# Minibinder design against an ArsR family regulator

The target is an ArsR family transcriptional regulator from Actinomycetes.

Target sequence: MDGSTVAAQDRDDEGLGHQHPVDPERVAAARRRQLSVDDASRLTALLGLLADPVRVRILYALDSVEELCVGDLVMALNSTQDAVGYGLRMLRTAGLVTNRRAGRTVYYRLADEFPEPLREHCLRRLVQLTRRRDGEELVTDD

Starting minibinder: SLEAIIEALKDPHGRDQYAIRSLIQFERKKGNSERLREILRDLERGARAAERIGNREAARFFRSLAREARRLLRRR

Backbone model:
Amino acid sequence: MDGSTVAAQDRDDEGLGHQHPVDPERVAAARRRQLSVDDASRLTALLGLLADPVRVRILYALDSVEELCVGDLVMALNSTQDAVGYGLRMLRTAGLVTNRRAGRTVYYRLADEFPEPLREHCLRRLVQLTRRRDGEELVTDD
Amino acid sequence: SLEAIIEALKDPHGRDQYAIRSLIQFERKKGNSERLREILRDLERGARAAERIGNREAARFFRSLAREARRLLRRR
């Protein structure tokens, strides 16, 4: 506890009231656990690809029912073939979906290597959290 | 350069290009050559699909990223 100036320690923080670190143990723990700049950049790139309603809805559908062909995805999402097709290509390039052929039909599903934290937290938990915080028009069919 | 980044962000594909480029570099840094080859094949397929429907902008987008992935697979 630094008692050099009492007035500088009120809620104003003029730079005289608080010495940093305020909590050395938590700062040290945060440094030991910190996300590297490279990992943060890769995470934001991945999240940027997911910041597209069509792509999120594609992933959510494939998590819900295992696999769908492009035409059935277009129907299920009430979207367009161009939007679904482009979204699937982006997701496949990022390694988030894979496909298989059955005759002339190509089916898509979540990749076997789909990141489990992304599946659990982004597709399942964050969607649920968004719905629970809906004191405002949460629209599950947009 | 900063101007190149700003111009890419104005392009409809600019954000996707930036994101895929970042993933390509990440896999290169990890030494995941097999994953890079998969990415390259997907980009080449995307370019061919864009060409088939006459979408020149998408074709350029996929070809540009494929060139970059190909260059990094030659390594050096």
């Amino acid at each position: 506890m630094d008692g050099s100036t009492v007035a500088a320690q009120d809620r104003d923080d003029e730079g005289l009231g608080h010495q940093h670190p305020v909590d050395p143990e938590r700062v040290a723990a945060a440094r030991r656990r910190q996300l590297s700049v490279d990992d943060a950049s890769r995470l934001t790139a991945l999240l940027g690809l997911l910041a597209d309603p069509v792509r999120v809805r594609i992933l959510y559908a494939l998590d819900s029912v295992e696999e769908l062909c492009v035409g059935d995805l277009v129907m299920a999402l009430n979207s367009t073939q161009d939007a679904v097709g482009y979204g699937l290509r982006m997701l496949r390039t990022a390694g988030l979906v894979t496909n298989r052929r059955a005759g002339r039909t190509v089916y898509y599903r979540l990749a076997d290597e789909f990141p489990e934290p992304l599946r659990e937290h982004c597709l399942r938990r964050l969607v649920q959290l968004t719905r629970r915080r809906d004191g405002e028009e949460l629209v599950t069919d947009d | 350069s900063l101007e190149a980044i700003i111009e890419a962000l104005k392009d409809p594909h600019g954000r996707d290009q930036y994101a895929i480029r970042s993933l390509i570099q990440f896999e290169r840094k990890k030494g995941n050559s097999e994953r890079l080859r998969e990415i390259l094949r997907d980009l080449e397929r995307g370019a061919r699909a864009a060409e088939r429907i006459g979408n020149r902008e998408a074709a350029r987008f996929f070809r540009s990223l494929a060139r970059e992935a190909r260059r990094l697979l030659r390594r050096r």

All structures here are computed, and every change in binding reflects a model's assessment of that variant's interface rather than a measurement.

## The arginines around target Y86 and T93

The first candidate, D16I/S22T/D42E, is predicted to destabilize the complex, and the model cannot place it reliably. In the starting binder, D16 on helix 1 forms a salt bridge with target R55 and a hydrogen bond to target Y86. Isoleucine can do neither, a plausible cost, though the other substitutions may contribute.

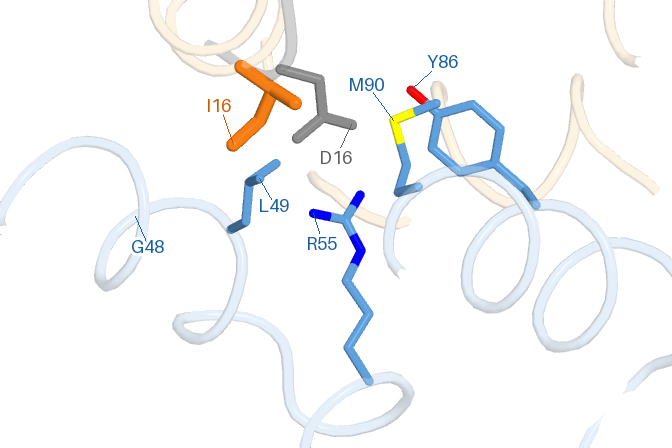
D16I overlaid on the earlier pose near target R55, Y86 and M90, with the old side chain gray, the new one orange and target residues blue. Dashes in these pictures mark polar contacts in a single prediction; only those that persist from model to model count as bonds in the text.

F26G/D42E also destabilizes the predicted complex and leaves the pose uncertain. Glycine removes the binder ring resting on target R42 and tends to weaken helices. On binder helix 2, E42 keeps the charge that paired with target R92, but its extra length may not fit.

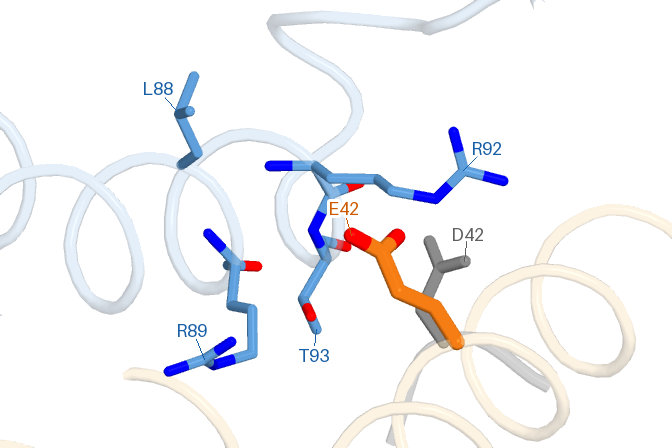
D42E overlaid on the earlier pose beside target R89, R92 and T93.

With D16I/I39L/R45D, the prediction is again a less stable complex with no dependable pose. An acid at binder position 45 should relieve repulsion from target R92. Any such gain may be outweighed by losing D16's polar contacts or reshaping the side chain against target T93.

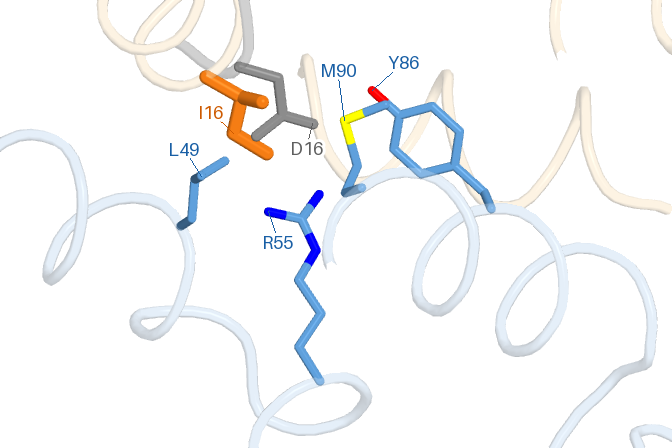
D16I overlaid on the earlier pose among target L49, R55, Y86 and M90.

I39A/D42F is predicted to destabilize the complex too, with no clear docking. Alanine shortens the binder's reach toward target T93, and phenylalanine replaces target R92's salt-bridge partner with a bulky ring. The starting design remains the current lead.

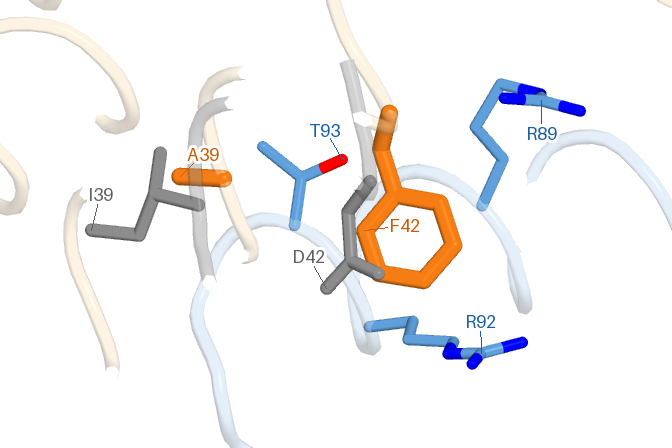
D42F and I39A near target R89, R92 and T93.

## Helix 1 along target A45 to R55

A19V/D42T leaves predicted stability essentially unchanged and is not kept. Binder V19 adds target G48 to alanine's contacts with target A45 and L49, while binder T42 trades the salt bridge for packing against target R89, R92 and T93. Elsewhere, binder R15 gains a salt bridge with target D52, and binder F62 loses target M90. Gains and losses may cancel, so the salt bridge at position 42 appears dispensable in this combination.

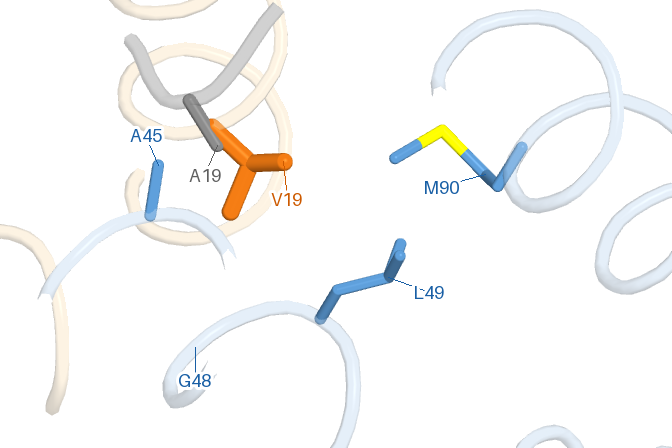
A19V beside target A45, G48 and L49.

S22Q alone is predicted to stabilize the complex and becomes the current lead. The binder's serine only grazed target A45, whereas glutamine lies against it, and binder R15 now meets target G48. The longer side chain probably covers this small residue better while staying polar enough for an exposed site.

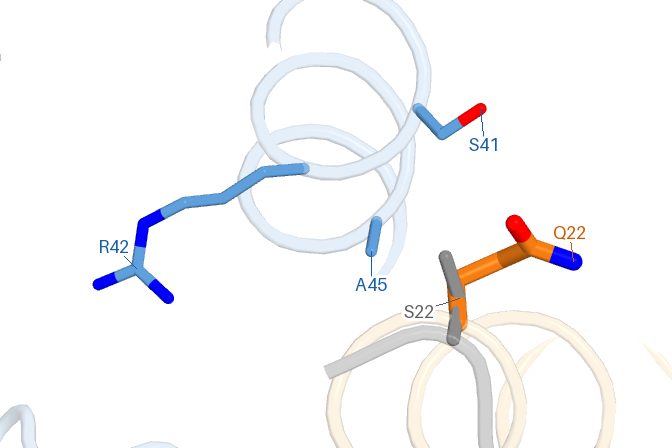
S22Q near target S41, R42 and A45.

L2S/P12L/H13M brings a further predicted stabilization and is carried forward. Binder P12 had no lasting contact, but leucine reaches target D52, R55 and Y86. Binder M13 stays against target Y86 without histidine's hydrogen bond, and position 2 remains off the interface. The added packing could explain the gain, although no substitution is tested separately.

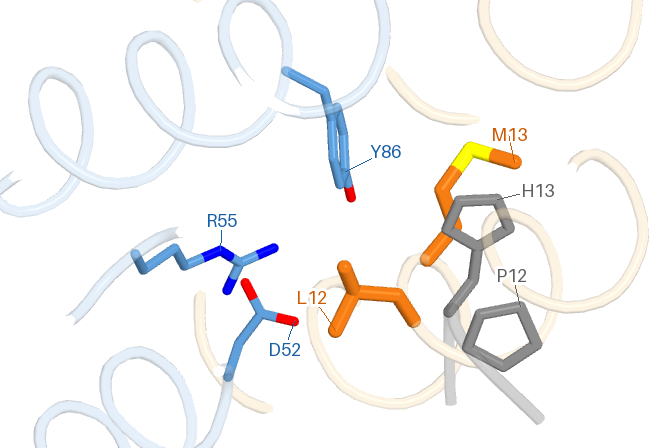
P12L and H13M next to target D52, R55 and Y86.

## The charged rim and the neighboring helix 1 contacts

For D16I/K29I/D42I/R45E, the model predicts a large destabilization and finds no convincing pose. The isoleucines remove the binder's salt bridges to target R55, D38 and R92 together. That probably overwhelms any benefit from reversing the charge at binder position 45.

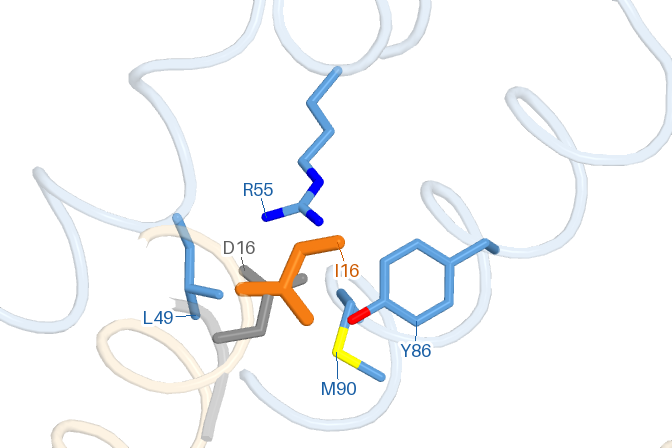
D16I overlaid on the earlier pose, facing target L49, R55, Y86 and M90.

L9I/A19N/R45E is predicted to stabilize the complex, making it the current lead. Binder R45 sat close to the like charge of target R92, whereas glutamate forms salt bridges with target R89 and R92. Binder I9 adds target Y86 to its contact with target D82, and binder N19 adds target G48. Turning repulsion into attraction is an appealing explanation, but credit belongs to the set, and R45E did not rescue the previous candidate.

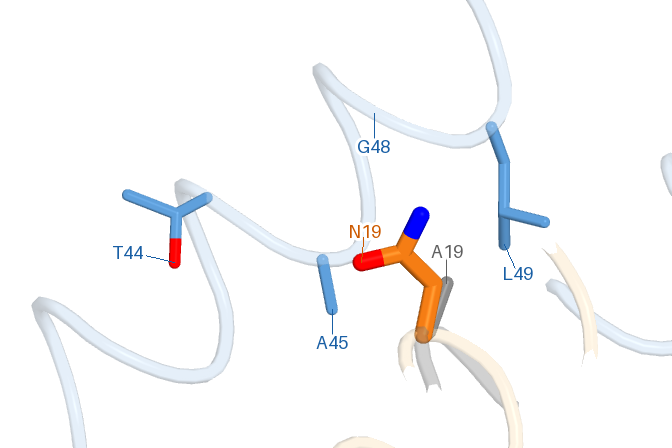
A19N alongside target T44, A45, G48 and L49.

Q22K makes no appreciable difference to predicted stability, so glutamine stays. In the current lead, binder Q22 only brushes target S41 and A45. Lysine lies against the same alanine but finds no salt bridge, suggesting that either long polar side chain serves.

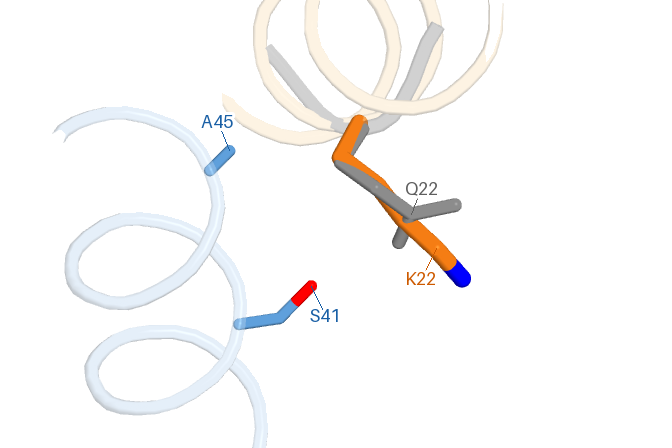
Q22K beside target S41 and A45.

## The target's backbone and the surface around L49 and M90

I5L/R15K/R35H/F61Y is predicted to destabilize the complex sharply, leaving its arrangement unresolved. Binder R15 had hydrogen bonded to the backbone of target G48 and A51, and binder R35 to that of target T93. Lysine and histidine may lack the reach and geometry to replace them. Tyrosine also adds a hydroxyl to the binder's helix 3 ring that touched target M90.

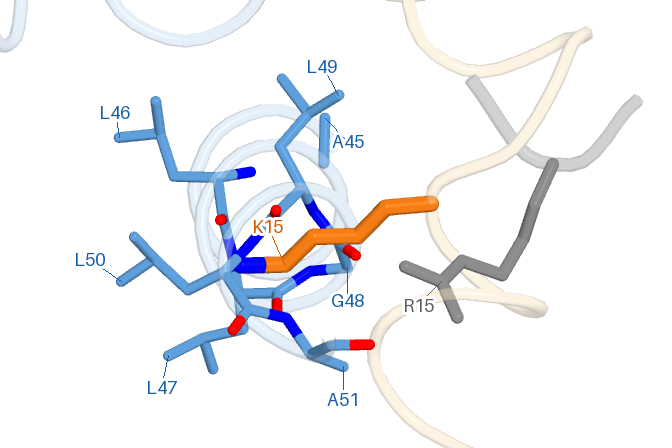
R15K overlaid on the earlier pose along target A45 through A51.

A large predicted destabilization also follows I9T/L12F/I20H/F26L, which has no trustworthy pose. Binder I20 sat among target L49, M90 and T93, a largely nonpolar site that probably suits histidine poorly. The other substitutions shrink the side chains meeting target Y86 and R42 and enlarge the one at target D52, so the cause is unclear.

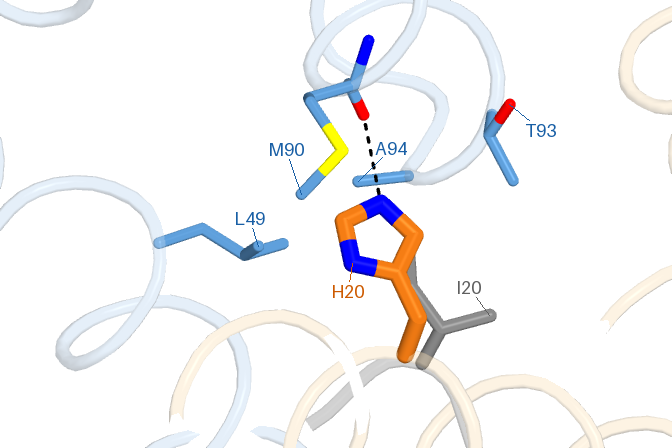
I20H among target L49, M90, T93 and A94.

Q22L/D42M/F61Y strongly destabilizes the modelled complex. Binder L22 still touches target A45, but binder M42 meets target R92 without a salt bridge, and binder Y61 no longer holds its contact with target M90. Binder I20 loses that methionine too, and binder E45 loses its salt bridge with target R89. Since D42T was tolerated alongside A19V, the disrupted packing around target M90 may matter more than the missing charge alone.

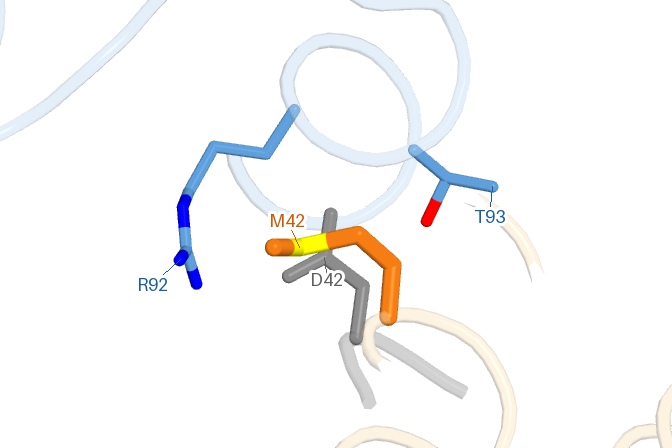
D42M beside target R92 and T93.

With L23W/L43T/F62N, the complex is predicted to be far less stable, and the binder's placement becomes uncertain. Binder L23 fitted among target R42, A45, L46 and A94, where tryptophan may be too large. Asparagine removes the binder ring lying against target Y86, R89 and M90, and threonine could loosen the binder's core at position 43, which hardly touched the target.

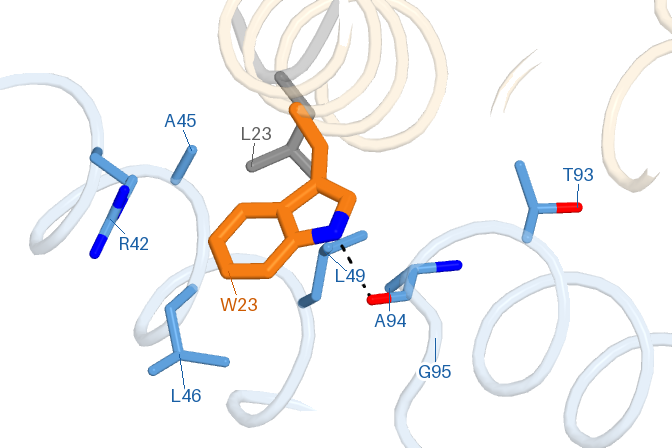
L23W surrounded by target R42, A45, L46, L49 and A94.

## The edges at target D82 and D38

I53K/R76L is predicted to stabilize the complex and takes over as the current lead. Binder I53 on helix 2 had no persistent target contact, while lysine forms a salt bridge with target D82. The binder's terminal residue stays off the interface before and after, so the new charge pair is the likelier contributor.

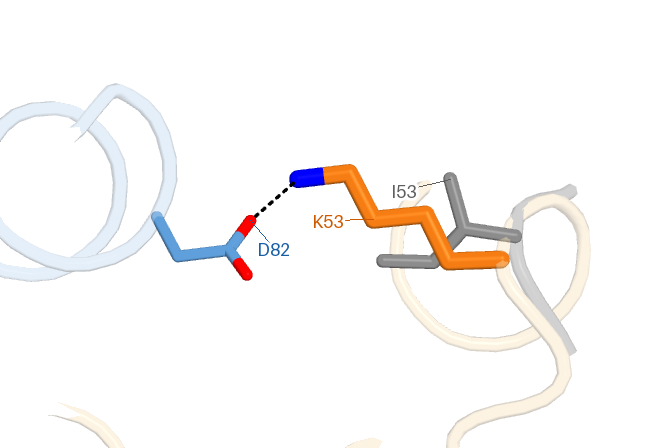
I53K next to target D82.

The model also predicts stabilization for I5A/Q22K/F26Y/K29R, and all four are kept. Binder A5 contacts target T80, where isoleucine met target A83. Binder K22 lies against target S41 and A45 and hydrogen bonds to target T44. Binder Y26 preserves the ring's contacts with target D38 and R42, and binder R29 adds packing to the salt bridge with target D38. Q22K was neutral by itself, so the gain presumably comes from the other substitutions or their combination.

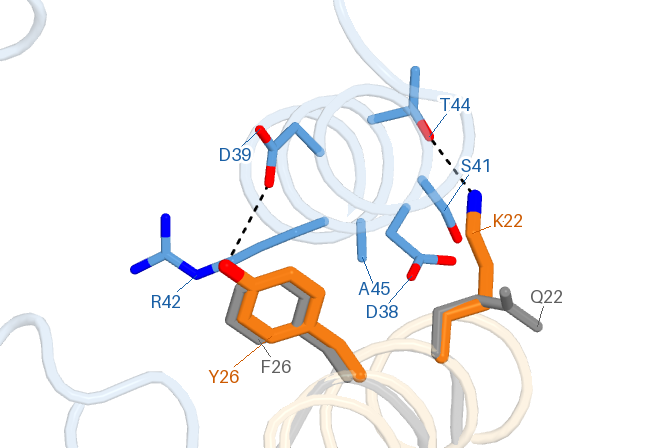
F26Y and Q22K near target D38, S41, R42, T44 and A45.

## The middle of helix 1

S1L/I9Y/D16I/L23D is predicted to destabilize the complex severely, with no reliable binding mode. It removes binder D16's polar contacts and puts an acid into the mostly nonpolar site held by binder L23. Either could be costly, as could tyrosine's bulk near target D82 and Y86. Binder S1 had only skimmed target T80.

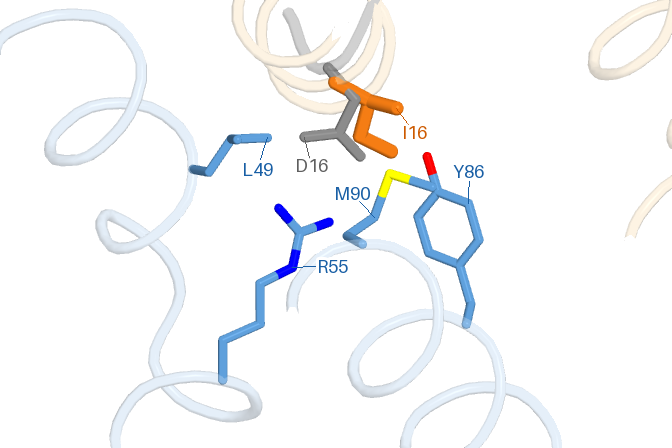
D16I overlaid on the earlier pose, with target L49, R55, Y86 and M90.

I20E by itself causes a large predicted destabilization, and the model no longer settles on a pose. The binder's isoleucine nestled against target L49, M90 and T93. Glutamate would likely have to shed water there without a compensating charge, which makes this the most direct evidence that the site favors a hydrophobic side chain.

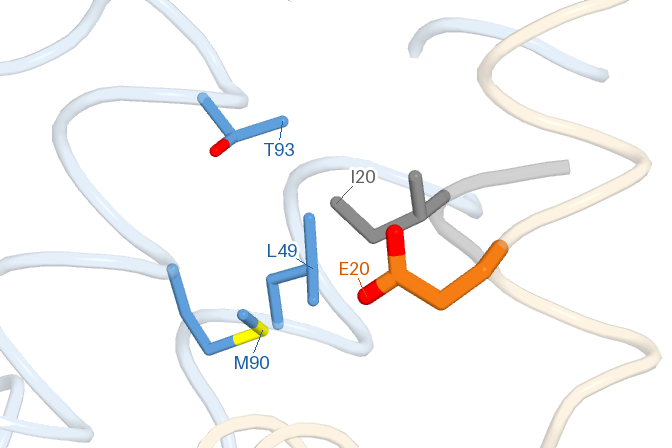
I20E facing target L49, M90 and T93.

## What the target favors

The best design is the lead produced by I5A/Q22K/F26Y/K29R. Its predicted complex is far more stable than the starting one, and the model is confident in the interface.

Final sequence: SSEAAIEAIKDLMGRDQYNIRKLIQYERRKGNSERLREILRDLEEGARAAERKGNREAARFFRSLAREARRLLRRL

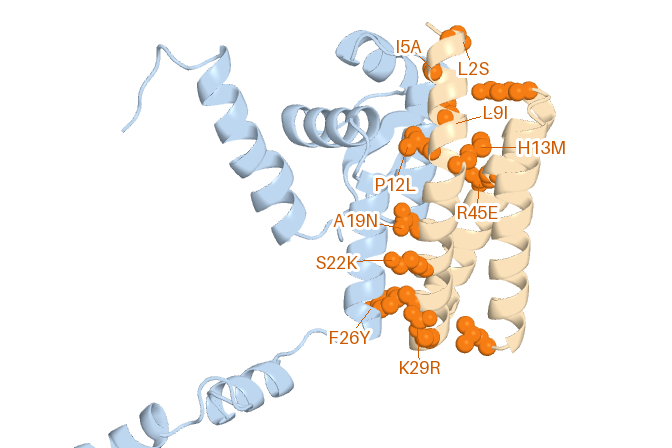
The whole final complex, with the target pale blue, the binder pale orange and side chains that differ from the start as orange spheres.

The predictions favor a hydrophobic center, with binder I20 and L23 covering target L46, L49, M90 and A94, and binder F61 and F62 against target Y86 and M90. Along helix 1, they favor a long polar side chain at position 22 and an aromatic ring at 26.

Around that center, the favored charges complement the target. Binder D16 pairs with target R55 and hydrogen bonds to target Y86, while binder D42 and E45 face the target's R89/R92 patch. Binder R29 and K53 meet target D38 and D82, and binder R15 and R35 hydrogen bond to the target's backbone.

The clearest thing to avoid is an acid at binder position 20. The predictions also disfavor every candidate with D16I, F61Y, or tryptophan or aspartate at 23, although those substitutions only appear in combinations and their individual costs remain uncertain.